User: What surface does this minibinder cover on its target, a DUF371 domain-containing protein from Nitrososphaerota?

Target: MVQDEIIFYGHPNVRSTHTKTIEITKAPTLSLRGDCIIGVNANKACRDLKPTLKRLLQQADLVVKIEIEVSDLSFAIDARSNSRLSLLNHHDIVIRKSDFVCPRTVAITCNKASSDIPSDIVQLLGKPEMQGLLRIRIE

Starting binder: SEESKKEQYKKAKGVFREFRKQHPPKDYHEFQEFVDMFVAIMNDDDLSDKQLEENVDELIDDIRTFMYRYEPQ

Computed backbone of the complex, before any changes:
């Protein structure tokens, strides 16, 4: 079992309404139109992930367990690794329902998008002081 | 098909033009990453017309999401 954790923060413009992706970013800003972004001011992007985890994420078709934790609430996502993942982006982490790959992509073929995140979690992420955790784990 | 590729090229060209207007040279690495992705999609001969459209649409969504992080409120 290998995992990493990413800290991110809420923002008043978090909508979490996108039907295909979930994203966190190191950027401090977010407009209302960024409807897949659930967190800003992240401490890690794809490039910053633990090297042992990155090597596994770059394997073909491993099960990737992803958890979003905010306060006492949590939300689980299942996804897949892929050999095309470069994990080179310096700013973002993106989880995708499709099999589309780019340097911001951490996992593909996931079973949840930002629109699936429960409204109580989304409401908490509307607060800029609210800390969230993204856990990425491969057994 | 060549017709589908022509349509996707036209669609993406407008978005890349918008990106360049909003993001001066310091963001060139991100611009080049998006261009490289588009070229890879267009050169993948195994994609159906539907798959081609879906991949281009997802790329366009990514480009717009990137721009939305930095636009004025």
């Amino acid at each position: 079992m290998v995992q990493d954790e990413i800290i991110f923060y809420g923002h008043p413009n978090v909508r979490s309404t996108h039907t295909k992706t979930i994203e966190i970013t190191k950027a401090p800003t977010l407009s209302l139109r960024g409807d897949c972004i659930i967190g800003v001011n992240a401490n890690k992007a794809c490039r910053d992930l633990k090297p042992t985890l990155k090597r596994l994420l770059q394997q073909a078709d491993l099960v990737v367990k992803i958890e979003i934790e905010v306060s006492d609430l949590s939300f689980a996502i299942d996804a897949r690794s892929n050999s095309r993942l470069s994990l080179l982006n310096h700013h973002d982490i993106v989880i995708r329902k499709s099999d589309f790959v780019c340097p911001r992509t951490v996992a593909i073929t996931c079973n949840k998008a930002s629109s699936d995140i429960p409204s109580d979690i989304v409401q908490l992420l509307g607060k800029p002081e609210m800390q969230g955790l993204l856990r990425i784990r491969i057994e | 098909s060549e017709e589908s590729k022509k349509e996707q090229y036209k669609k993406a060209k407008g978005v890349f033009r918008e990106f360049r207007k909003q993001h001066p040279p310091k963001d060139y690495h991100e611009f080049q990453e998006f261009v490289d992705m588009f070229v890879a999609i267009m050169n993948d001969d195994d994609l159906s017309d539907k798959q081609l459209e879906e991949n281009v649409d997802e790329l366009i969504d990514d480009i717009r999401t990137f721009m939305y992080r930095y636009e004025p409120q």

Model: It covers loops and strands where charged residues lie beside nonpolar ones, notably the target's F100. The binder's third helix makes most contacts, helped by its second helix and tail. All structures and outcomes here are computed, not measured. Changes always refer to the binder, and their contact partners to the target.

User: How does L59I/D62N/R69F fare? In helix 3, L59 touches F100, D62 pairs with R96 and R104, and R69 with E23 and D92.

Model: It ranks far lower than the start, with no reliable pose. Neutralizing two salt-bridging residues is a plausible cause.

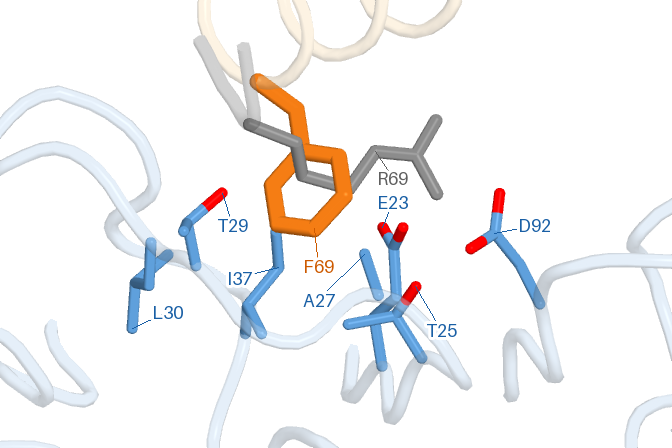
R69F near target E23 and D92, with the old side chain gray, the new orange and target residues blue. The close-ups each come from a single predicted structure, whose polar contacts are dashed; the text counts only contacts that most of the models share.

User: And E33L/Y68R/Q73R? E33 meets P103, Y68 lies against R33 and G34, and Q73 hydrogen-bonds to N13 and L30.

Model: This mutant also ranks far lower and cannot be placed confidently. The added arginines may repel the target's R33.

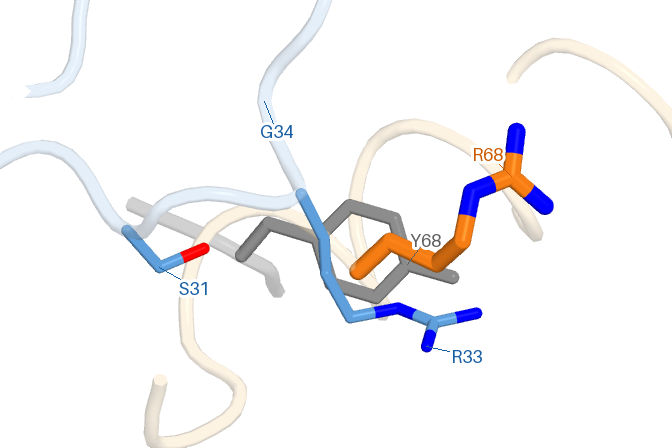
Y68R beside target S31, R33 and G34.

User: What about M37I/D61W/Q73P? M37, in helix 2, contacts F100 and C102, D61 grazes H18 and K20, and Q73 bonds to N13 and L30.

Model: It ranks about level, so the start remains the current lead. I37 adds P103 and W61 hydrogen-bonds to H18, while P73 loses contact. Gains and losses may cancel.

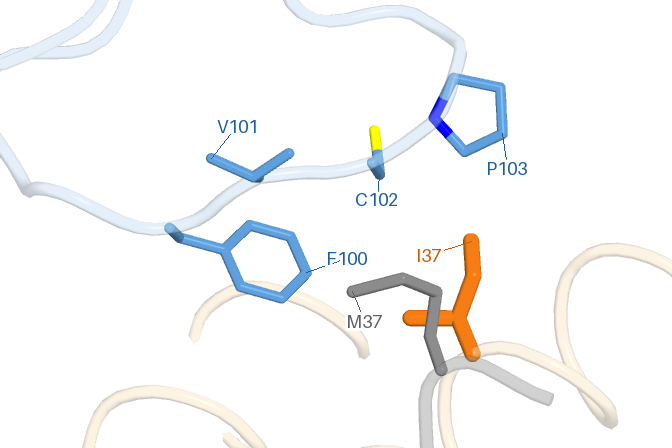
M37I beside target F100, C102 and P103.

User: And E58Y/D62Q/E71Y? These acids pair with target arginines: E58 with R96, D62 with R96 and R104, and E71 with R33.

Model: It ranks far lower, without a dependable pose, probably because those arginines lose their countercharges.

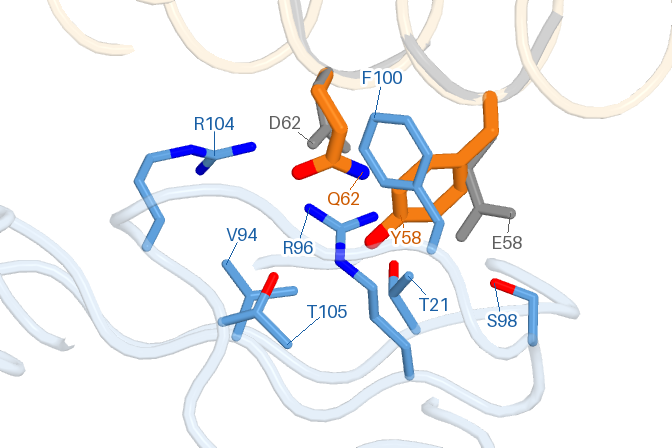
E58Y/D62Q overlaid on the earlier pose, near target R96, F100 and R104.

User: What does E58G do alone? Besides R96, E58 contacts S98 and F100.

Model: It ranks lower. Glycine hardly reaches R96 or F100, giving up the salt bridge and the S98 hydrogen bond. It may also loosen the helix.

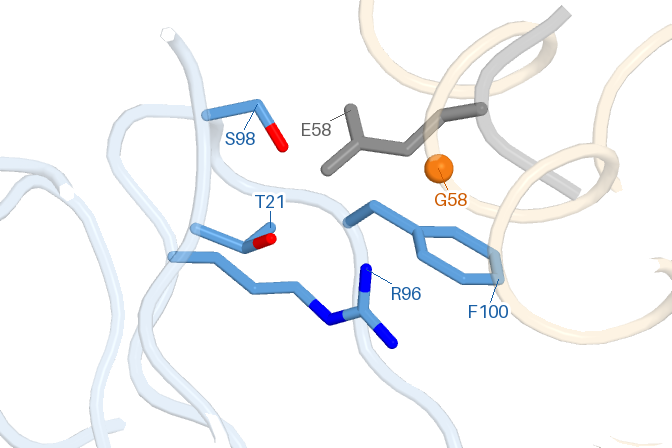
E58G facing target R96, S98 and F100.

User: And E58D, facing those same partners?

Model: It ranks far higher and becomes the current lead. Aspartate keeps all three and adds a salt bridge to K20, while binder Q51 and N55 gain hydrogen bonds to D99. The shorter acid seems to seat the helix better.

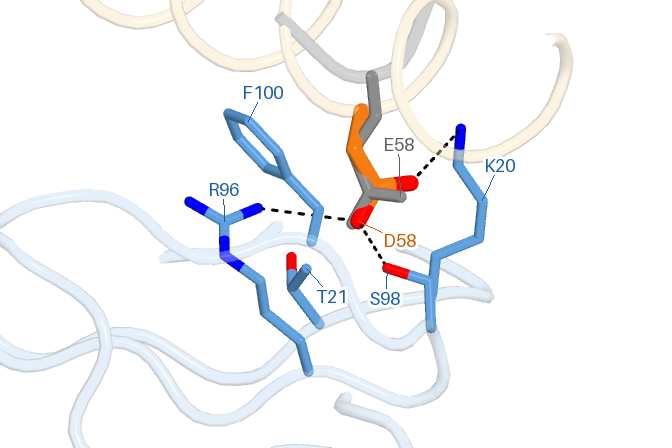
E58D among target K20, R96, S98 and F100.

User: What about L59T/D62E/E71D? L59 rests on F100, D62 pairs with R96 and R104, and E71 with R33.

Model: It ranks far lower than the current lead, with no trustworthy pose. Charges are preserved, so altered reach or poorer nonpolar packing may be responsible.

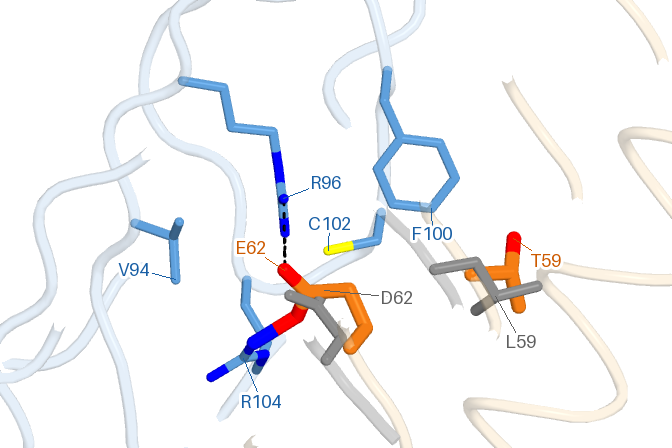
D62E/L59T near target R96, F100 and R104.

User: And I41A/T65S/R69K? I41 touches F100, T65 skims E23, C36 and I37, and R69 pairs with D92.

Model: The ranking hardly moves, so the lead stays. S65 hydrogen-bonds to E23 and K69 bridges E23 and D92, perhaps offsetting the F100 contact that the smaller alanine loses.

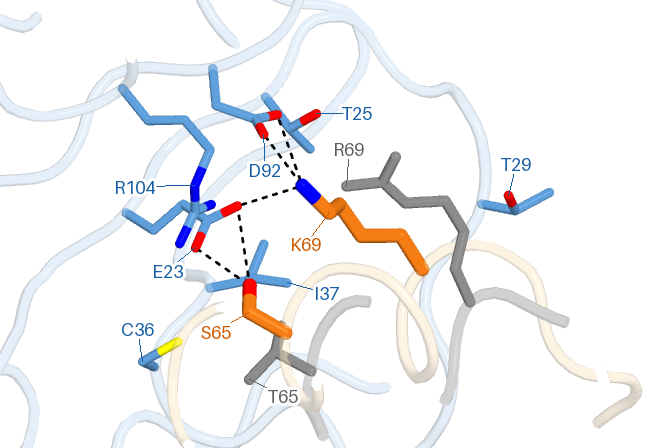
R69K/T65S near target E23, I37 and D92.

User: How about D58E/R69Y/E71Q? D58 pairs with K20 and R96, R69 with D92, and E71 with R33.

Model: This ranks far lower, its placement uncertain. It undoes the favorable shortening at 58 and removes two charges, any of which could contribute.

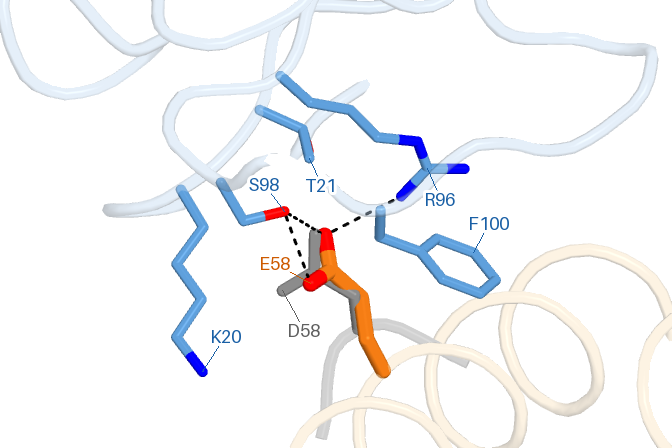
D58E near target K20, R96 and S98.

User: And I41Y/D58L/D61E? I41 meets F100, D58 pairs with K20 and R96, and D61 engages H18 and K20.

Model: It ranks far lower, and no convincing pose emerges. Leucine cannot replace aspartate's polar bonds, a likely cost, though this mutant does not isolate it.

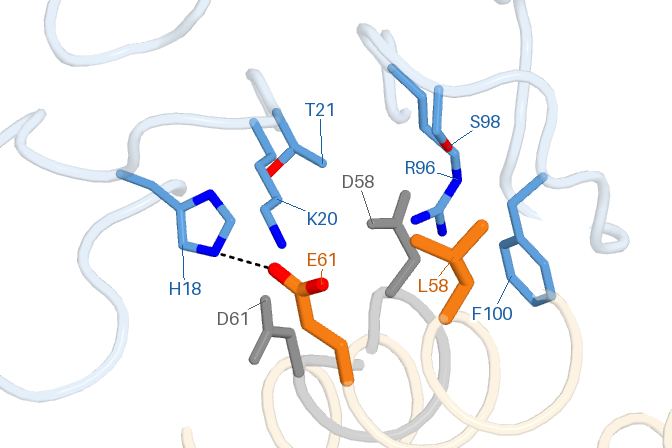
D58L/D61E near target H18, K20 and R96.

User: What of D61N/T65F/Y68W? D61 engages H18 and K20, T65 brushes C36, and Y68 leans on R33.

Model: It ranks about the same and is not kept. N61 still touches H18, F65 covers G34 and C36, and W68 retains R33. Binder D57 takes over pairing with K20, possibly cushioning the lost charge.

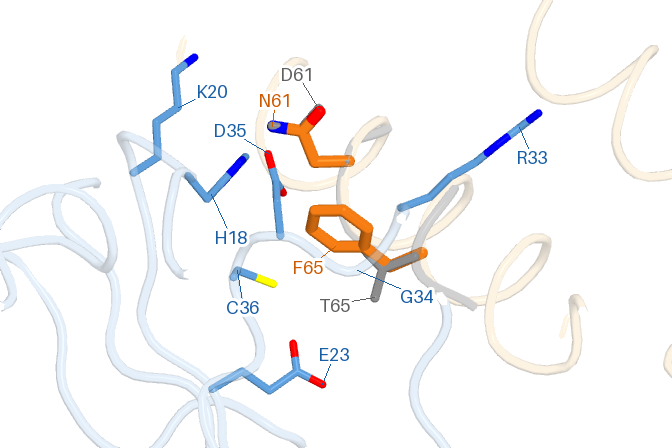
T65F/D61N near target H18, K20, G34 and C36.

User: And M37I/I41Y/T65I? M37 touches C102, I41 touches F100, and T65 makes only glancing contacts.

Model: The rank is similar, leaving the lead unchanged. I37 adds F100 and P103, Y41 hydrogen-bonds to R84 and the V101 backbone, and I65 meets C36. Lost bonds to D99 and between binder D58 and R96 may balance these gains.

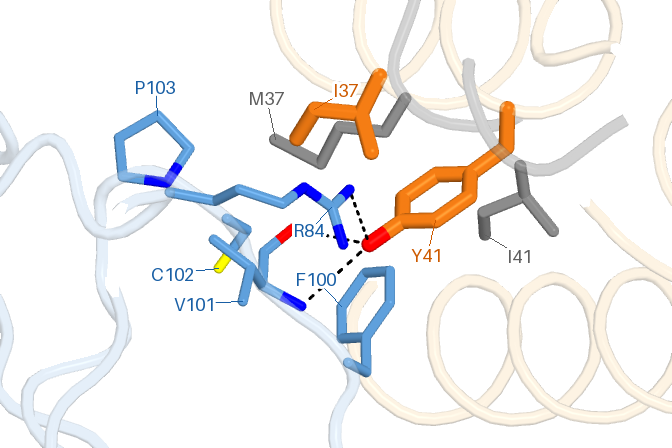
M37I/I41Y near target R84, F100, V101 and P103.

User: How does D57N/D58S/E71Q fare? D57 grazes K20, D58 pairs with K20 and R96, and E71 with R33.

Model: It ranks far lower and lacks a reliable pose. Removing three acids probably leaves these basic residues poorly matched.

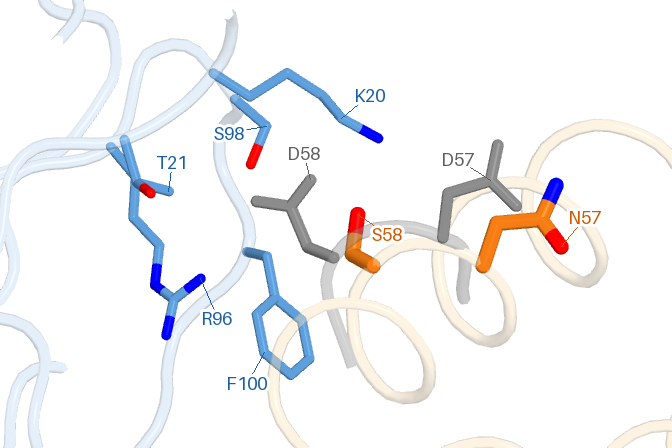
D58S/D57N near target K20 and R96.

User: And Q22K/M37Q/N55H? Q22, in helix 1, has no steady partner, M37 touches C102, and N55 contacts D99 and F100.

Model: This mutant ranks higher and becomes the current lead. H55 keeps the D99 hydrogen bond and lies against both D99 and F100, Q37 adds P103, and K22 stays unpartnered. Better packing may outweigh binder D58 losing its R96 bridge.

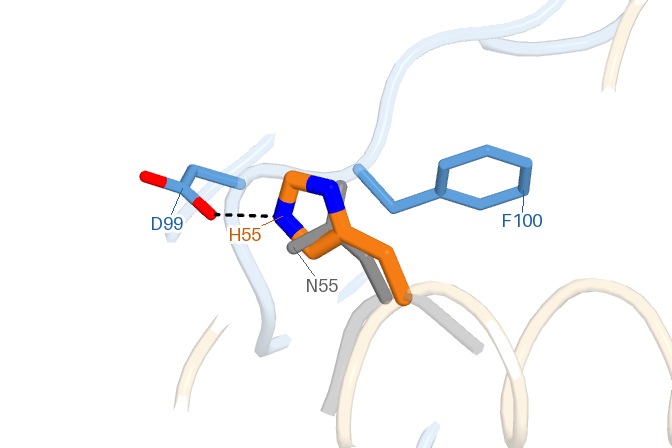
N55H beside target D99 and F100.

User: What about H55Q, replacing that ring against D99 and F100?

Model: It ranks lower. Glutamine keeps the hydrogen bond and F100 contact but no longer nestles against D99, suggesting the ring's fit matters.

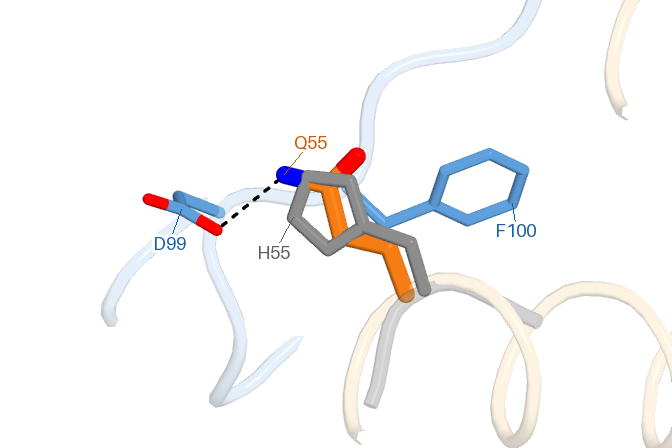
H55Q beside target D99 and F100.

User: And E7K/T65S/Y68S? E7 has no lasting contact, T65 touches I37, and Y68 meets S31 and R33.

Model: It ranks about level and is not carried forward. S65 hydrogen-bonds to E23, while S68 touches R33 and bonds to S31 through its backbone, which may explain why the ring is dispensable.

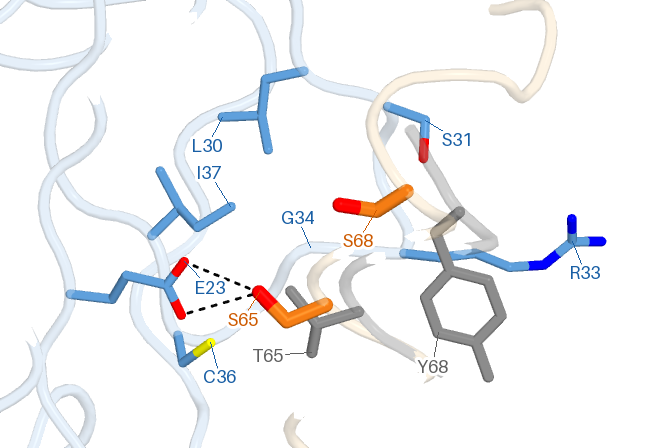
Y68S/T65S near target E23, S31 and R33.

User: What about F34Y/Q51K/R69K? F34 has no steady partner, Q51 scarcely reaches D99, and R69 pairs with D92.

Model: It ranks higher, making it the current lead. K51 forms a salt bridge with D99. K69 bridges E23 and D92 and lies against T25 and I37, while Y34 stays unpartnered. Better charge pairing is a likely reason, but R69K also appears in a mutant that ranks level, so no single change earns the credit.

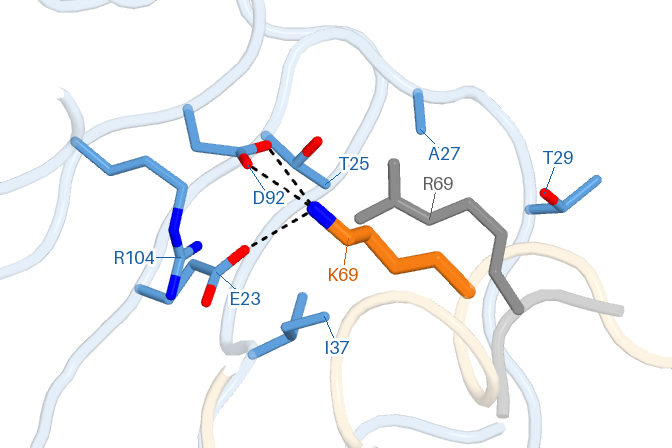
R69K among target E23, T25, I37 and D92.

User: And Q37W/E54T/L59N? Q37 skims F100, C102 and P103, E54 touches S98, and L59 rests on F100.

Model: It ranks far lower, with no credible placement. Tryptophan may crowd the target loop, and polar asparagine probably suits F100 less than leucine does.

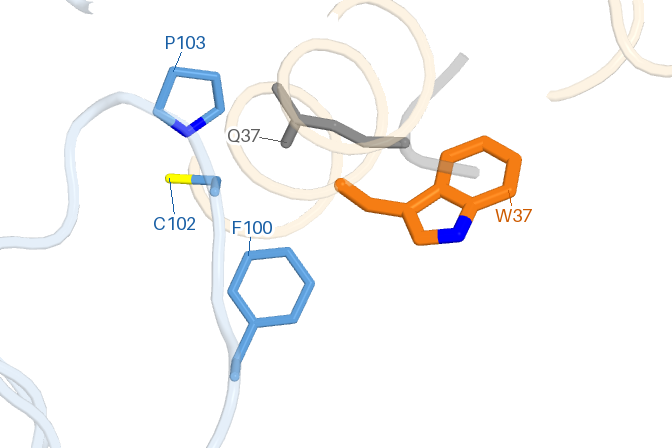
Q37W near target F100, C102 and P103.

User: Which design is best overall?

Model: The one carrying Q22K/F34Y/M37Q/Q51K/N55H/E58D/R69K. It ranks far higher than the start, with a confidently predicted interface.

Final binder: SEESKKEQYKKAKGVFREFRKKHPPKDYHEFQEYVDQFVAIMNDDDLSDKKLEEHVDDLIDDIRTFMYKYEPQ

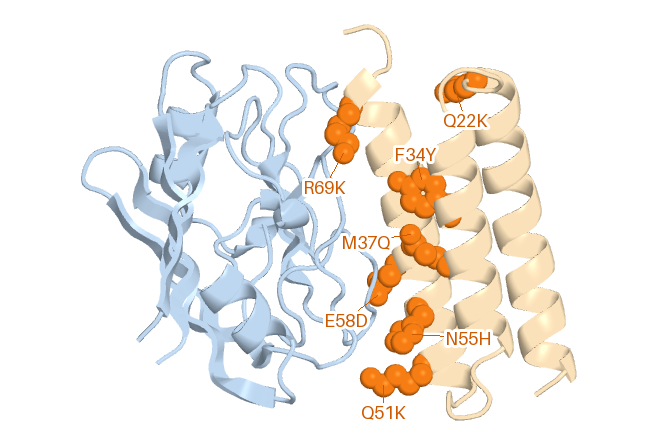
The final complex, target pale blue and binder pale orange, with side chains that differ from the start as orange spheres.

User: What does this target want from a binder?

Model: The predictions favor a helix that matches its charges. The clearest preferences, from single changes, are aspartate at binder position 58, facing K20 and S98, and histidine over glutamine at 55, against D99 and F100.

Combined changes favor lysines at 51 and 69, facing D99 and the E23 and D92 pair respectively. They also favor keeping binder D62 against R96 and R104, E71 against R33, and nonpolar L59 on F100. Positions 37, 41, 61, 65 and 68 tolerate some variety.

The predictions argue against removing the acid at 58 and, less certainly because these changes come in groups, against altering the acids at 62 and 71 or placing a polar residue at 59, an arginine at 68 or an aromatic ring at 69.